Designing a nanobody against ribosomal protein uL30

A leucine on a helix of the large ribosomal subunit protein uL30, from Thermoplasma volcanium, gives this binding site a greasy spot among polar neighbours. An aspartate and a histidine share its helix, and arginines occupy the nearby loops.

The target sequence is: MLAVIRIRGRTGIKQDIEDTAHLLRLNRINHLVLLQEDAVTKGMLQKVKDYVTWGEIDVDTLEVLLKNRCLFKGRRKLTEEELKDVTGFGSYRDLAKALVDGKIKFSEINDVVPVIRLNPPYKGYEAIKTSYRNGGSAGYRGKDINNLIRRMIIPGVDLNGQREN

The starting nanobody is: AVQLQASGGGFVQPGGSLRLSCAASGFTISNYPSGWFRQAPGKEREFVSAIGATGRTTYYADSVKGRFTISRDNSKNTVYLQMNSLRAEDTATYYCAAWGDDPDDPDWGKEYWGQGTQVTVSS

A model of the two together, with the target as the first chain:
């Protein structure tokens, strides 16, 4: 499962790139979407590669992300009891496992808002106009996407220190 | 009531053509990225094609690229799928969808789905 974050705004963007970002529901900076990897998704990501960063999200990061930032119909956060009633999953960890295992698609979850709004990352992005491969922020970052996400869940907080157990 | 209505399915021989239509009522589809999906019996729903709100940008699944063309006519509040060189594996129920992309909209993240239209490709 890929997590994709928009890191650059609309200034100077070519219309076909902005259209593709909107097709992915990435309309604003710091918005995150969860995508299954396929040929079409790869083509869309290649098109928007200078405006987003992405990589493979793990279960532990996805659980924390969903618990804190996932919204449902009416822009509501659900308790785990409500989550069971709405989705059939008894916990956010069970939901995260099913998503990472590819058993369900995030956008198909009942009542979910299919876009996750994040805070600006603690200590900022590396460099939004340079690729990750070259020391910047843009494009594919593999498993390092998990470290970035953990800097964006809670305003001004780096959650990476909490992964050690 | 806000609705998408898919139409134009039917029976066709291999190599034939069909044009699917997805008409919006109760909202203006020109503000919405849109797409077509299909589901064969016993299979998961799969992506077929997508089109940006302005119609400038399109995407296709590899299995249909070069044979199918997505388009929109915003003056008619409609999205189309022209299907040429149809094959047996194209047999499915075809669904159209549109989705909100404005985070300031009260319906942000909302998806609109049409009823399916059956396409059957058989000799």
């Amino acid at each position: 499962m890929l997590a994709v974050i928009r890191i650059r705004g609309r200034t100077g963007i070519k219309q076909d790139i902005e259209d593709t970002a909107h097709l992915l529901r990435l309309n604003r900076i710091n918005h995150l979407v969860l995508l299954q990897e396929d040929a079409v998704t790869k083509g869309m990501l290649q098109k928007v590669k200078d405006y987003v960063t992405w990589g493979e999200i793990d279960v532990d990061t996805l659980e924390v992300l969903l618990k804190n930032r996932c919204l449902f119909k009416g822009r509501r956060k659900l308790t785990e009891e409500e989550l069971k009633d709405v989705t059939g999953f008894g916990s956010y960890r069970d939901l995260a496992k099913a998503l990472v295992d590819g058993k369900i698609k995030f956008s198909e979850i009942n009542d979910v808002v299919p876009v996750i709004r994040l805070n600006p990352p603690y200590k900022g992005y590396e460099a939004i106009k340079t690729s990750y491969r070259n020391g910047g922020s843009a494009g594919y970052r593999g498993k390092d996407i998990n470290n970035l996400i953990r800097r964006m869940i809670i305003p001004g907080v780096d959650l990476n220190g909490q992964r050690e157990n | 009531a806000v609705q998408l209505q898919a139409s134009g399915g039917g029976f066709v021989q291999p190599g034939g053509s069909l044009r699917l239509s997805c008409a919006a009522s109760g909202f203006t589809i020109s503000n919405y990225p849109s797409g077509w999906f299909r589901q064969a019996p016993g299979k998961e729903r799969e992506f077929v094609s997508a089109i940006g709100a302005t119609g400038r940008t399109t995407y296709y699944a590899d299995s249909v690229k070069g044979r199918f063309t997505i388009s929109r006519d915003n003056s008619k509040n409609t999205v189309y799928l022209q299907m040429n060189s149809l094959r047996a594996e194209d047999t499915a129920t075809y669904y159209c969808a549109a989705w909100g992309d404005d985070p300031d909209d009260p319906d942000w993240g909302k998806e609109y789905w049409g009823q399916g239209t059956q396409v059957t490709v058989s000799s």

Every binding verdict here is a prediction, and the structures too are computed rather than measured. Numbering runs sequentially along each chain, not by an antibody scheme, and the target's leucine is Leu23. Each trial changes the running best, initially the starting nanobody, and is judged against it.

The first trial is T57Y in CDR2, the second binding loop, where the threonine lies against the target's Asp19 and hydrogen bonds to it. With this mutation, predicted affinity falls sharply. No reliable bound arrangement emerges, perhaps because tyrosine holds its hydroxyl too far out to replace threonine's.

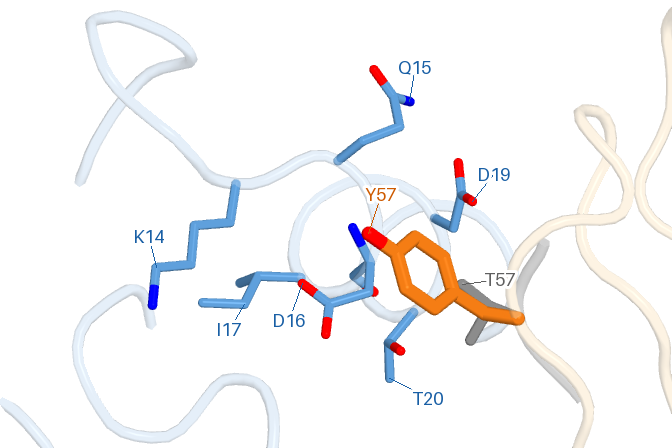
T57Y overlaid on the earlier pose, with the old side chain gray, the new one orange and target residues, including Asp16 and Asp19, blue. Each close-up shows one of several predicted models, with close polar atoms joined by dashes; the text counts only contacts that most of the models share.

G52M changes a CDR2 glycine that only grazes the target's Leu23. Modelled binding shows a large loss relative to the running best. The variant cannot be placed with confidence, and a plausible reason is that methionine is too long for the space beside the helix.

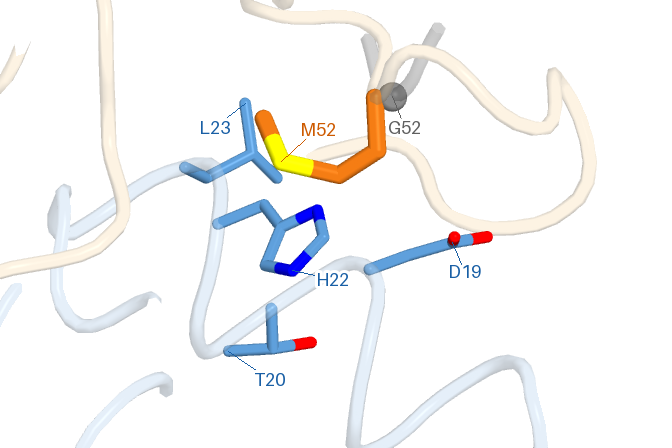
G52M overlaid on the earlier pose, near target residues Asp19, His22 and Leu23.

Y59R replaces a CDR2 tyrosine that hydrogen bonds to the target's Thr20 and rests against Thr20, Leu23, Val40 and Met44. The computed effect is strongly unfavorable. The new contacts are uncertain, but a charged arginine probably suits this largely hydrophobic patch much less than an aromatic ring does.

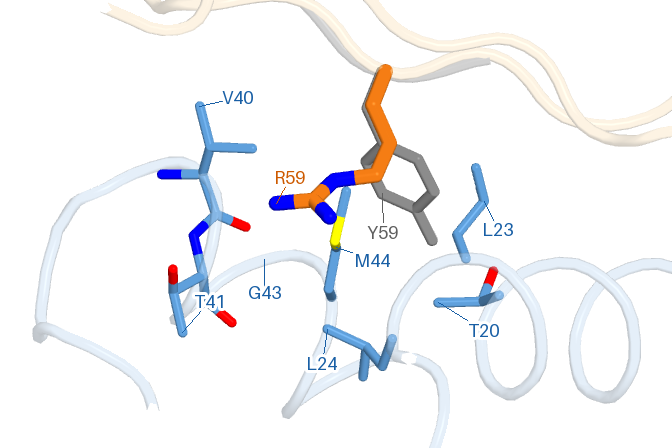
Y59R overlaid on the earlier pose, near target residues Thr20, Leu23, Val40 and Met44.

P33I moves to CDR1, where the proline sits against the target's His22 and Leu23. The predicted grip loosens greatly. No convincing complex forms in the model, possibly because the branched isoleucine crowds the helix.

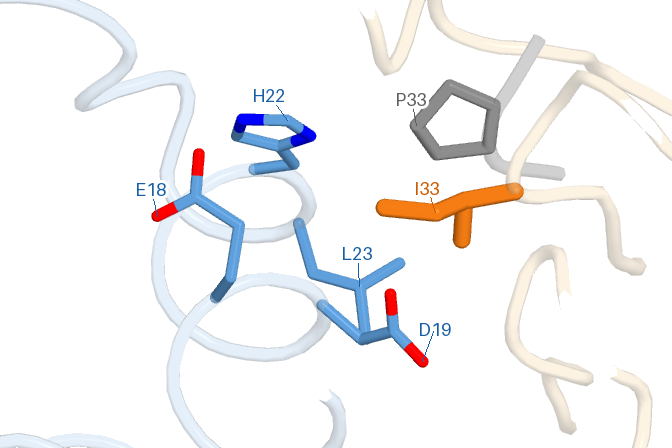
P33I beside target residues Asp19, His22 and Leu23.

W99E alters a CDR3 tryptophan that leans on the target's Leu23 and Arg25 and hydrogen bonds to the Leu23 backbone. The computed verdict is much weaker binding, with no dependable pose. Glutamate might seem a natural partner for Arg25, but it lacks the ring's broad surface and hydrogen bond donor, which likely matter more.

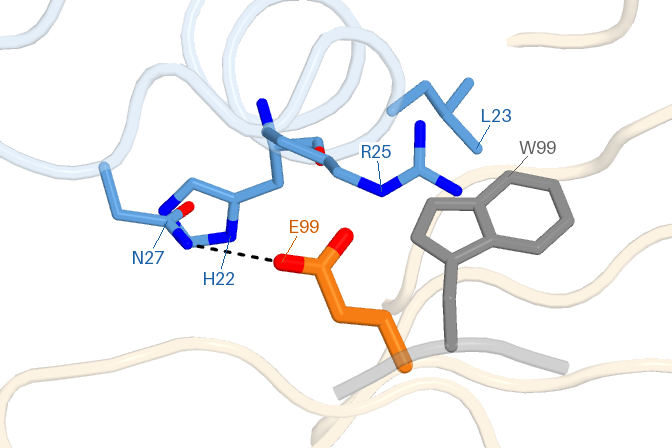
W99E beside target residues Leu23, Arg25 and Asn27.

A50R changes a CDR2 alanine in light contact with the target's Leu23. With arginine here, affinity is expected to drop steeply. The model finds no trustworthy fit, suggesting that a long, charged side chain is hard to accommodate next to the leucine.

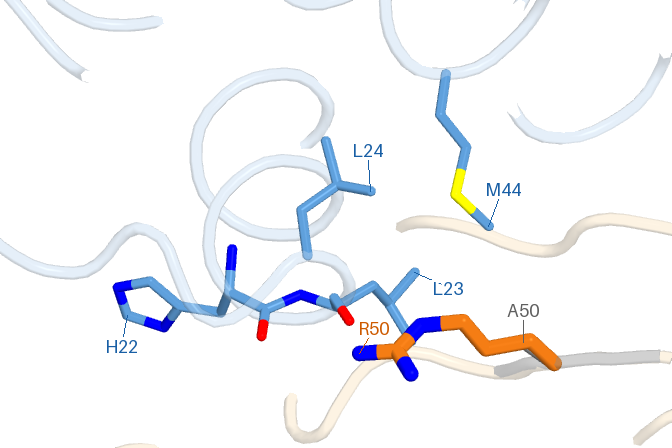
A50R overlaid on the earlier pose, near target residues Leu23, Leu24 and Met44.

D101P replaces a CDR3 aspartate that touches the target's His22 and Asn27, hydrogen bonding to the histidine and, through its backbone, to the asparagine. Predicted binding shows a gain over the running best, and the mutation is kept. Proline still touches both residues and retains the backbone bond, but gives up the bond to His22. Elsewhere, binder Asp104 loses its salt bridge to target Arg28, and binder Asp105 its backbone bond to target Arg75. The contacts do not explain the gain, though proline may stiffen the loop in a useful shape.

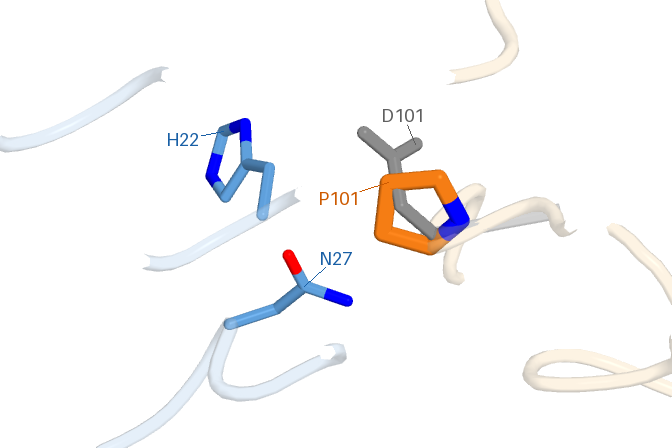
D101P beside target residues His22 and Asn27.

P106E changes a CDR3 proline whose backbone hydrogen bonds to the target's Arg75. The predicted effect is roughly neutral, so proline stays. Glutamate merely brushes the target's Gly74, Arg75 and Val113, and binder Trp108 comes away from Arg75. The lost contacts apparently contribute little in this design.

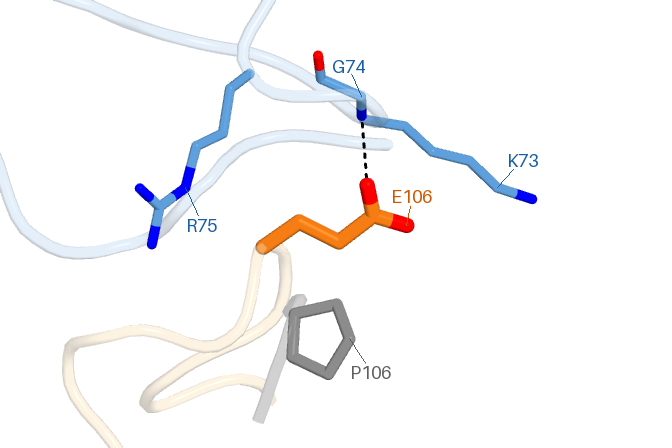
P106E beside target residues Lys73, Gly74 and Arg75.

G52A returns to the CDR2 glycine that skims the target's Leu23. The modelled grip tightens, and this variant becomes the running best. Alanine nestles against the target's Asp19 and Leu23, while binder Thr54 settles onto Asp19 and binder Trp99 loses its packing with Leu23. A methyl group seems to fill a gap too small for methionine.

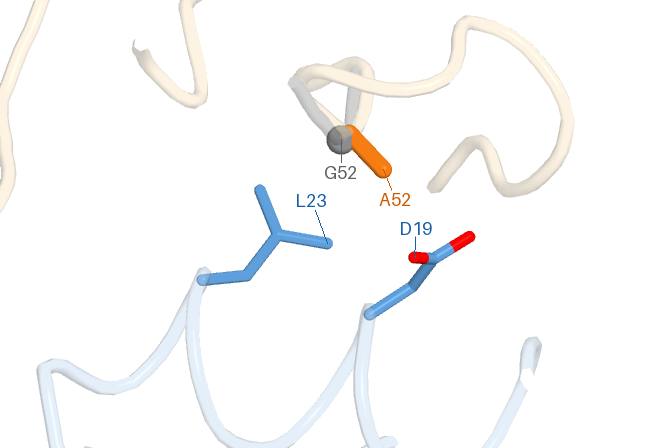
G52A beside target residues Asp19 and Leu23.

P33M replaces the CDR1 proline lying on the target's His22 and Leu23. The verdict is greatly reduced binding in the prediction, with no well-defined placement. Methionine is flexible and unbranched, so branching alone seems unlikely to be the trouble at this position.

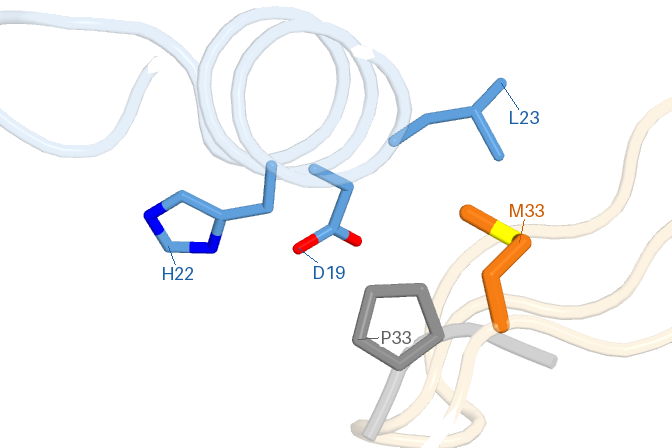
P33M beside target residues Asp19, His22 and Leu23.

T54Y changes another CDR2 threonine that touches and hydrogen bonds to the target's Asp19. After this swap, expected affinity decreases sharply. The bound arrangement is uncertain, but as at position 57, the aspartate appears to prefer a hydroxyl on a short side chain.

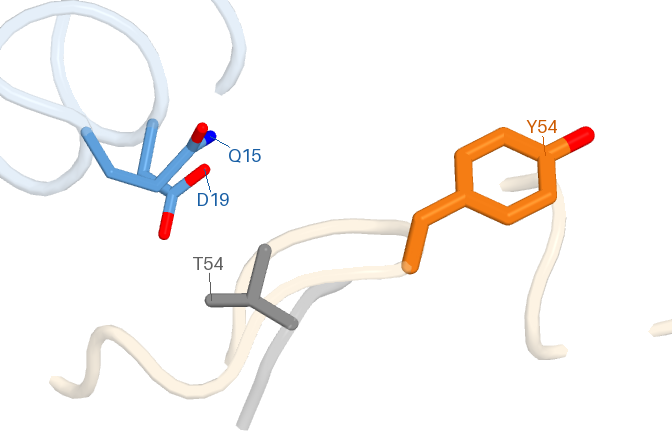
T54Y beside target residues Gln15 and Asp19.

Y59R is now tried alongside Ala52 and Pro101, with the binder's tyrosine bonded to the target's Thr20 and covering Thr20, Leu23 and Met44. Computed binding again shows a heavy loss against the running best. Arginine keeps a hydrogen bond to Thr20 and contact with Met44, but no longer lies against Thr20 or Leu23. That suggests the hydrogen bond cannot stand in for the ring's packing.

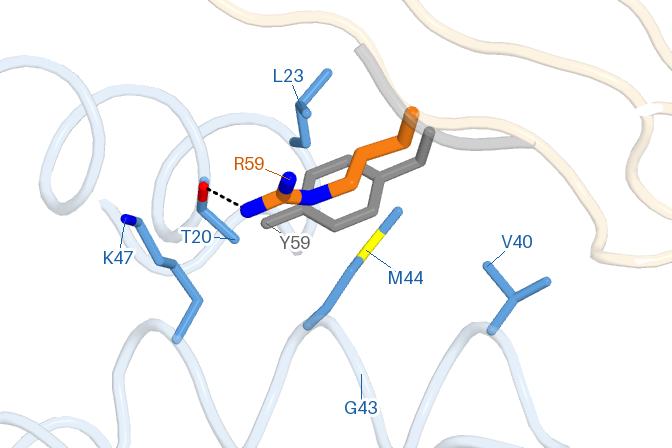
Y59R beside target residues Thr20, Leu23, Met44 and Lys47.

G109V alters a CDR3 glycine that scarcely reaches the target's Val113 and Pro114. The predicted effect is favorable, and the mutation is carried forward. Valine presses against the target's Pro114 and Val115, plausibly covering hydrophobic surface that glycine leaves bare. Shifts elsewhere may also help: binder Asp102 gains a salt bridge to target Arg75, binder Asp105 meets the same arginine, and binder Thr54 reaches target Gln15.

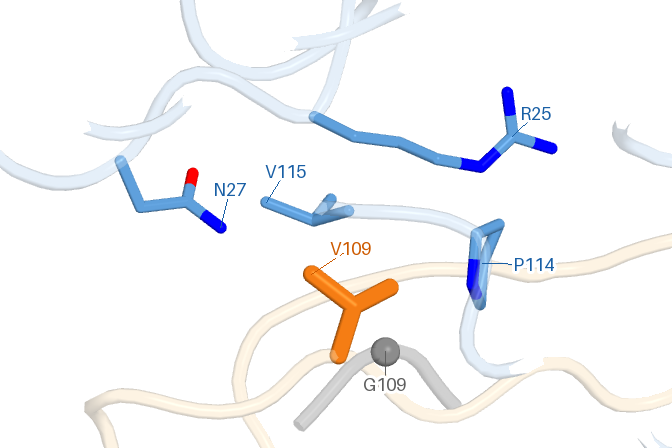
G109V beside target residues Arg25, Pro114 and Val115.

P33F puts an aromatic ring in place of the CDR1 proline next to the target's His22 and Leu23. The computed grip slackens drastically. No credible pose results, which fits the idea that larger hydrophobic side chains lack room here.

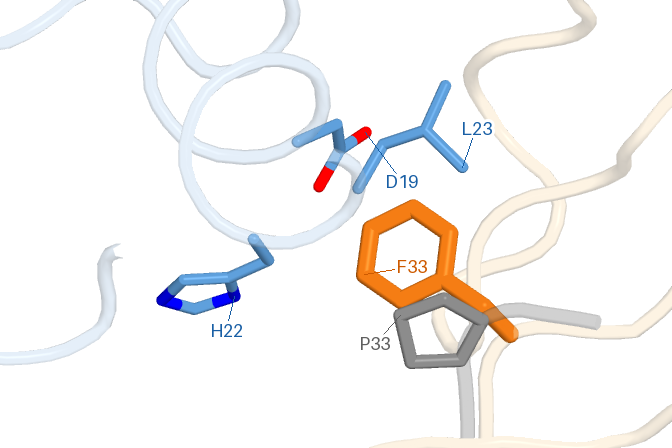
P33F beside target residues Asp19, His22 and Leu23.

P33N swaps the same proline, still against the target's His22 and Leu23, for an amide side chain. The predicted verdict is improved binding, making this the running best. Asparagine keeps the Leu23 contact and hydrogen bonds to the His22 backbone, although binder Asp105 and Asp107 lose packing with target Arg75 and Arg117, respectively. It probably succeeds by being compact and offering a side-chain donor, which proline, isoleucine, methionine and phenylalanine all lack.

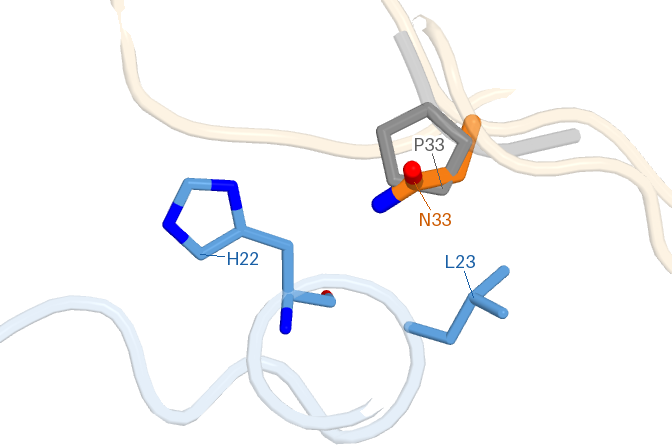
P33N beside target residues His22 and Leu23.

D107E lengthens a CDR3 aspartate that forms salt bridges with the target's Arg28 and Arg117. With glutamate, affinity is expected to stay about the same, so aspartate remains. Both bridges persist, suggesting that the flexible arginines can accommodate either length of acid.

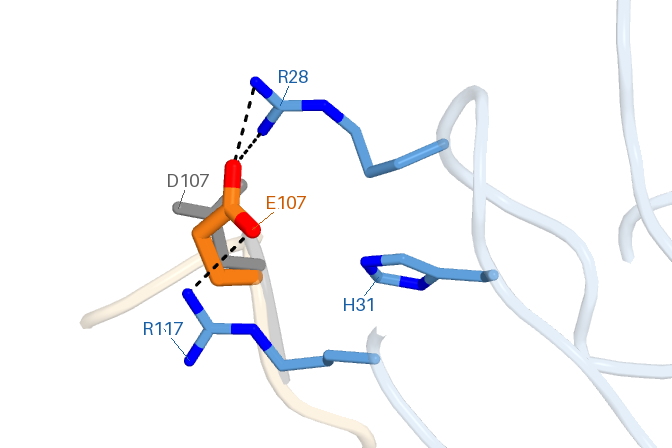
D107E beside target residues Arg28, His31 and Arg117.

The best design overall combines P33N, G52A, D101P and G109V, and is predicted to bind far better than the start, with a confidently modelled interface.

Its sequence is: AVQLQASGGGFVQPGGSLRLSCAASGFTISNYNSGWFRQAPGKEREFVSAIAATGRTTYYADSVKGRFTISRDNSKNTVYLQMNSLRAEDTATYYCAAWGPDPDDPDWVKEYWGQGTQVTVSS

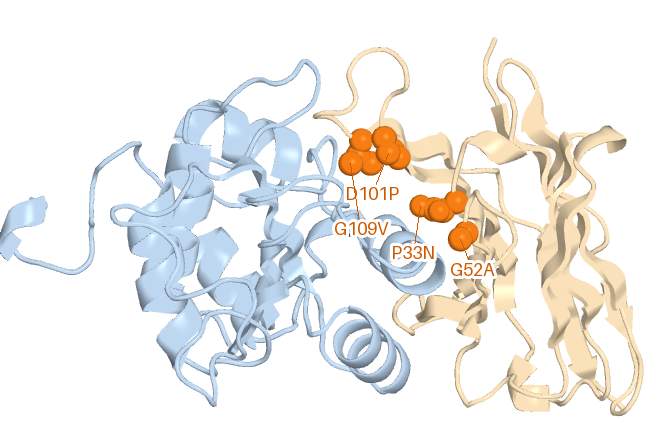
The whole final complex, with the target pale blue, the binder pale orange and side chains that differ from the start as orange spheres.

Along the target helix bearing Asp19 and Leu23, the predictions favor a close fit. The binder does best with alanines at 50 and 52, threonines at 54 and 57 to hydrogen bond with Asp19, and a compact asparagine at 33 to reach the target's His22 backbone. Its aromatic Tyr59 and Trp99 flank Leu23, each combining broad packing with a hydrogen bond.

Toward the target's loops, the predictions favor proline at binder position 101 and a small hydrophobic valine at 109, next to the well-packed Trp108. Acidic CDR3 residues pair with the target's arginines, and either acid serves at 107. What the predictions advise against is bulk at binder positions 33, 50, 52, 54 and 57, and trading the rings at 59 and 99 for charges.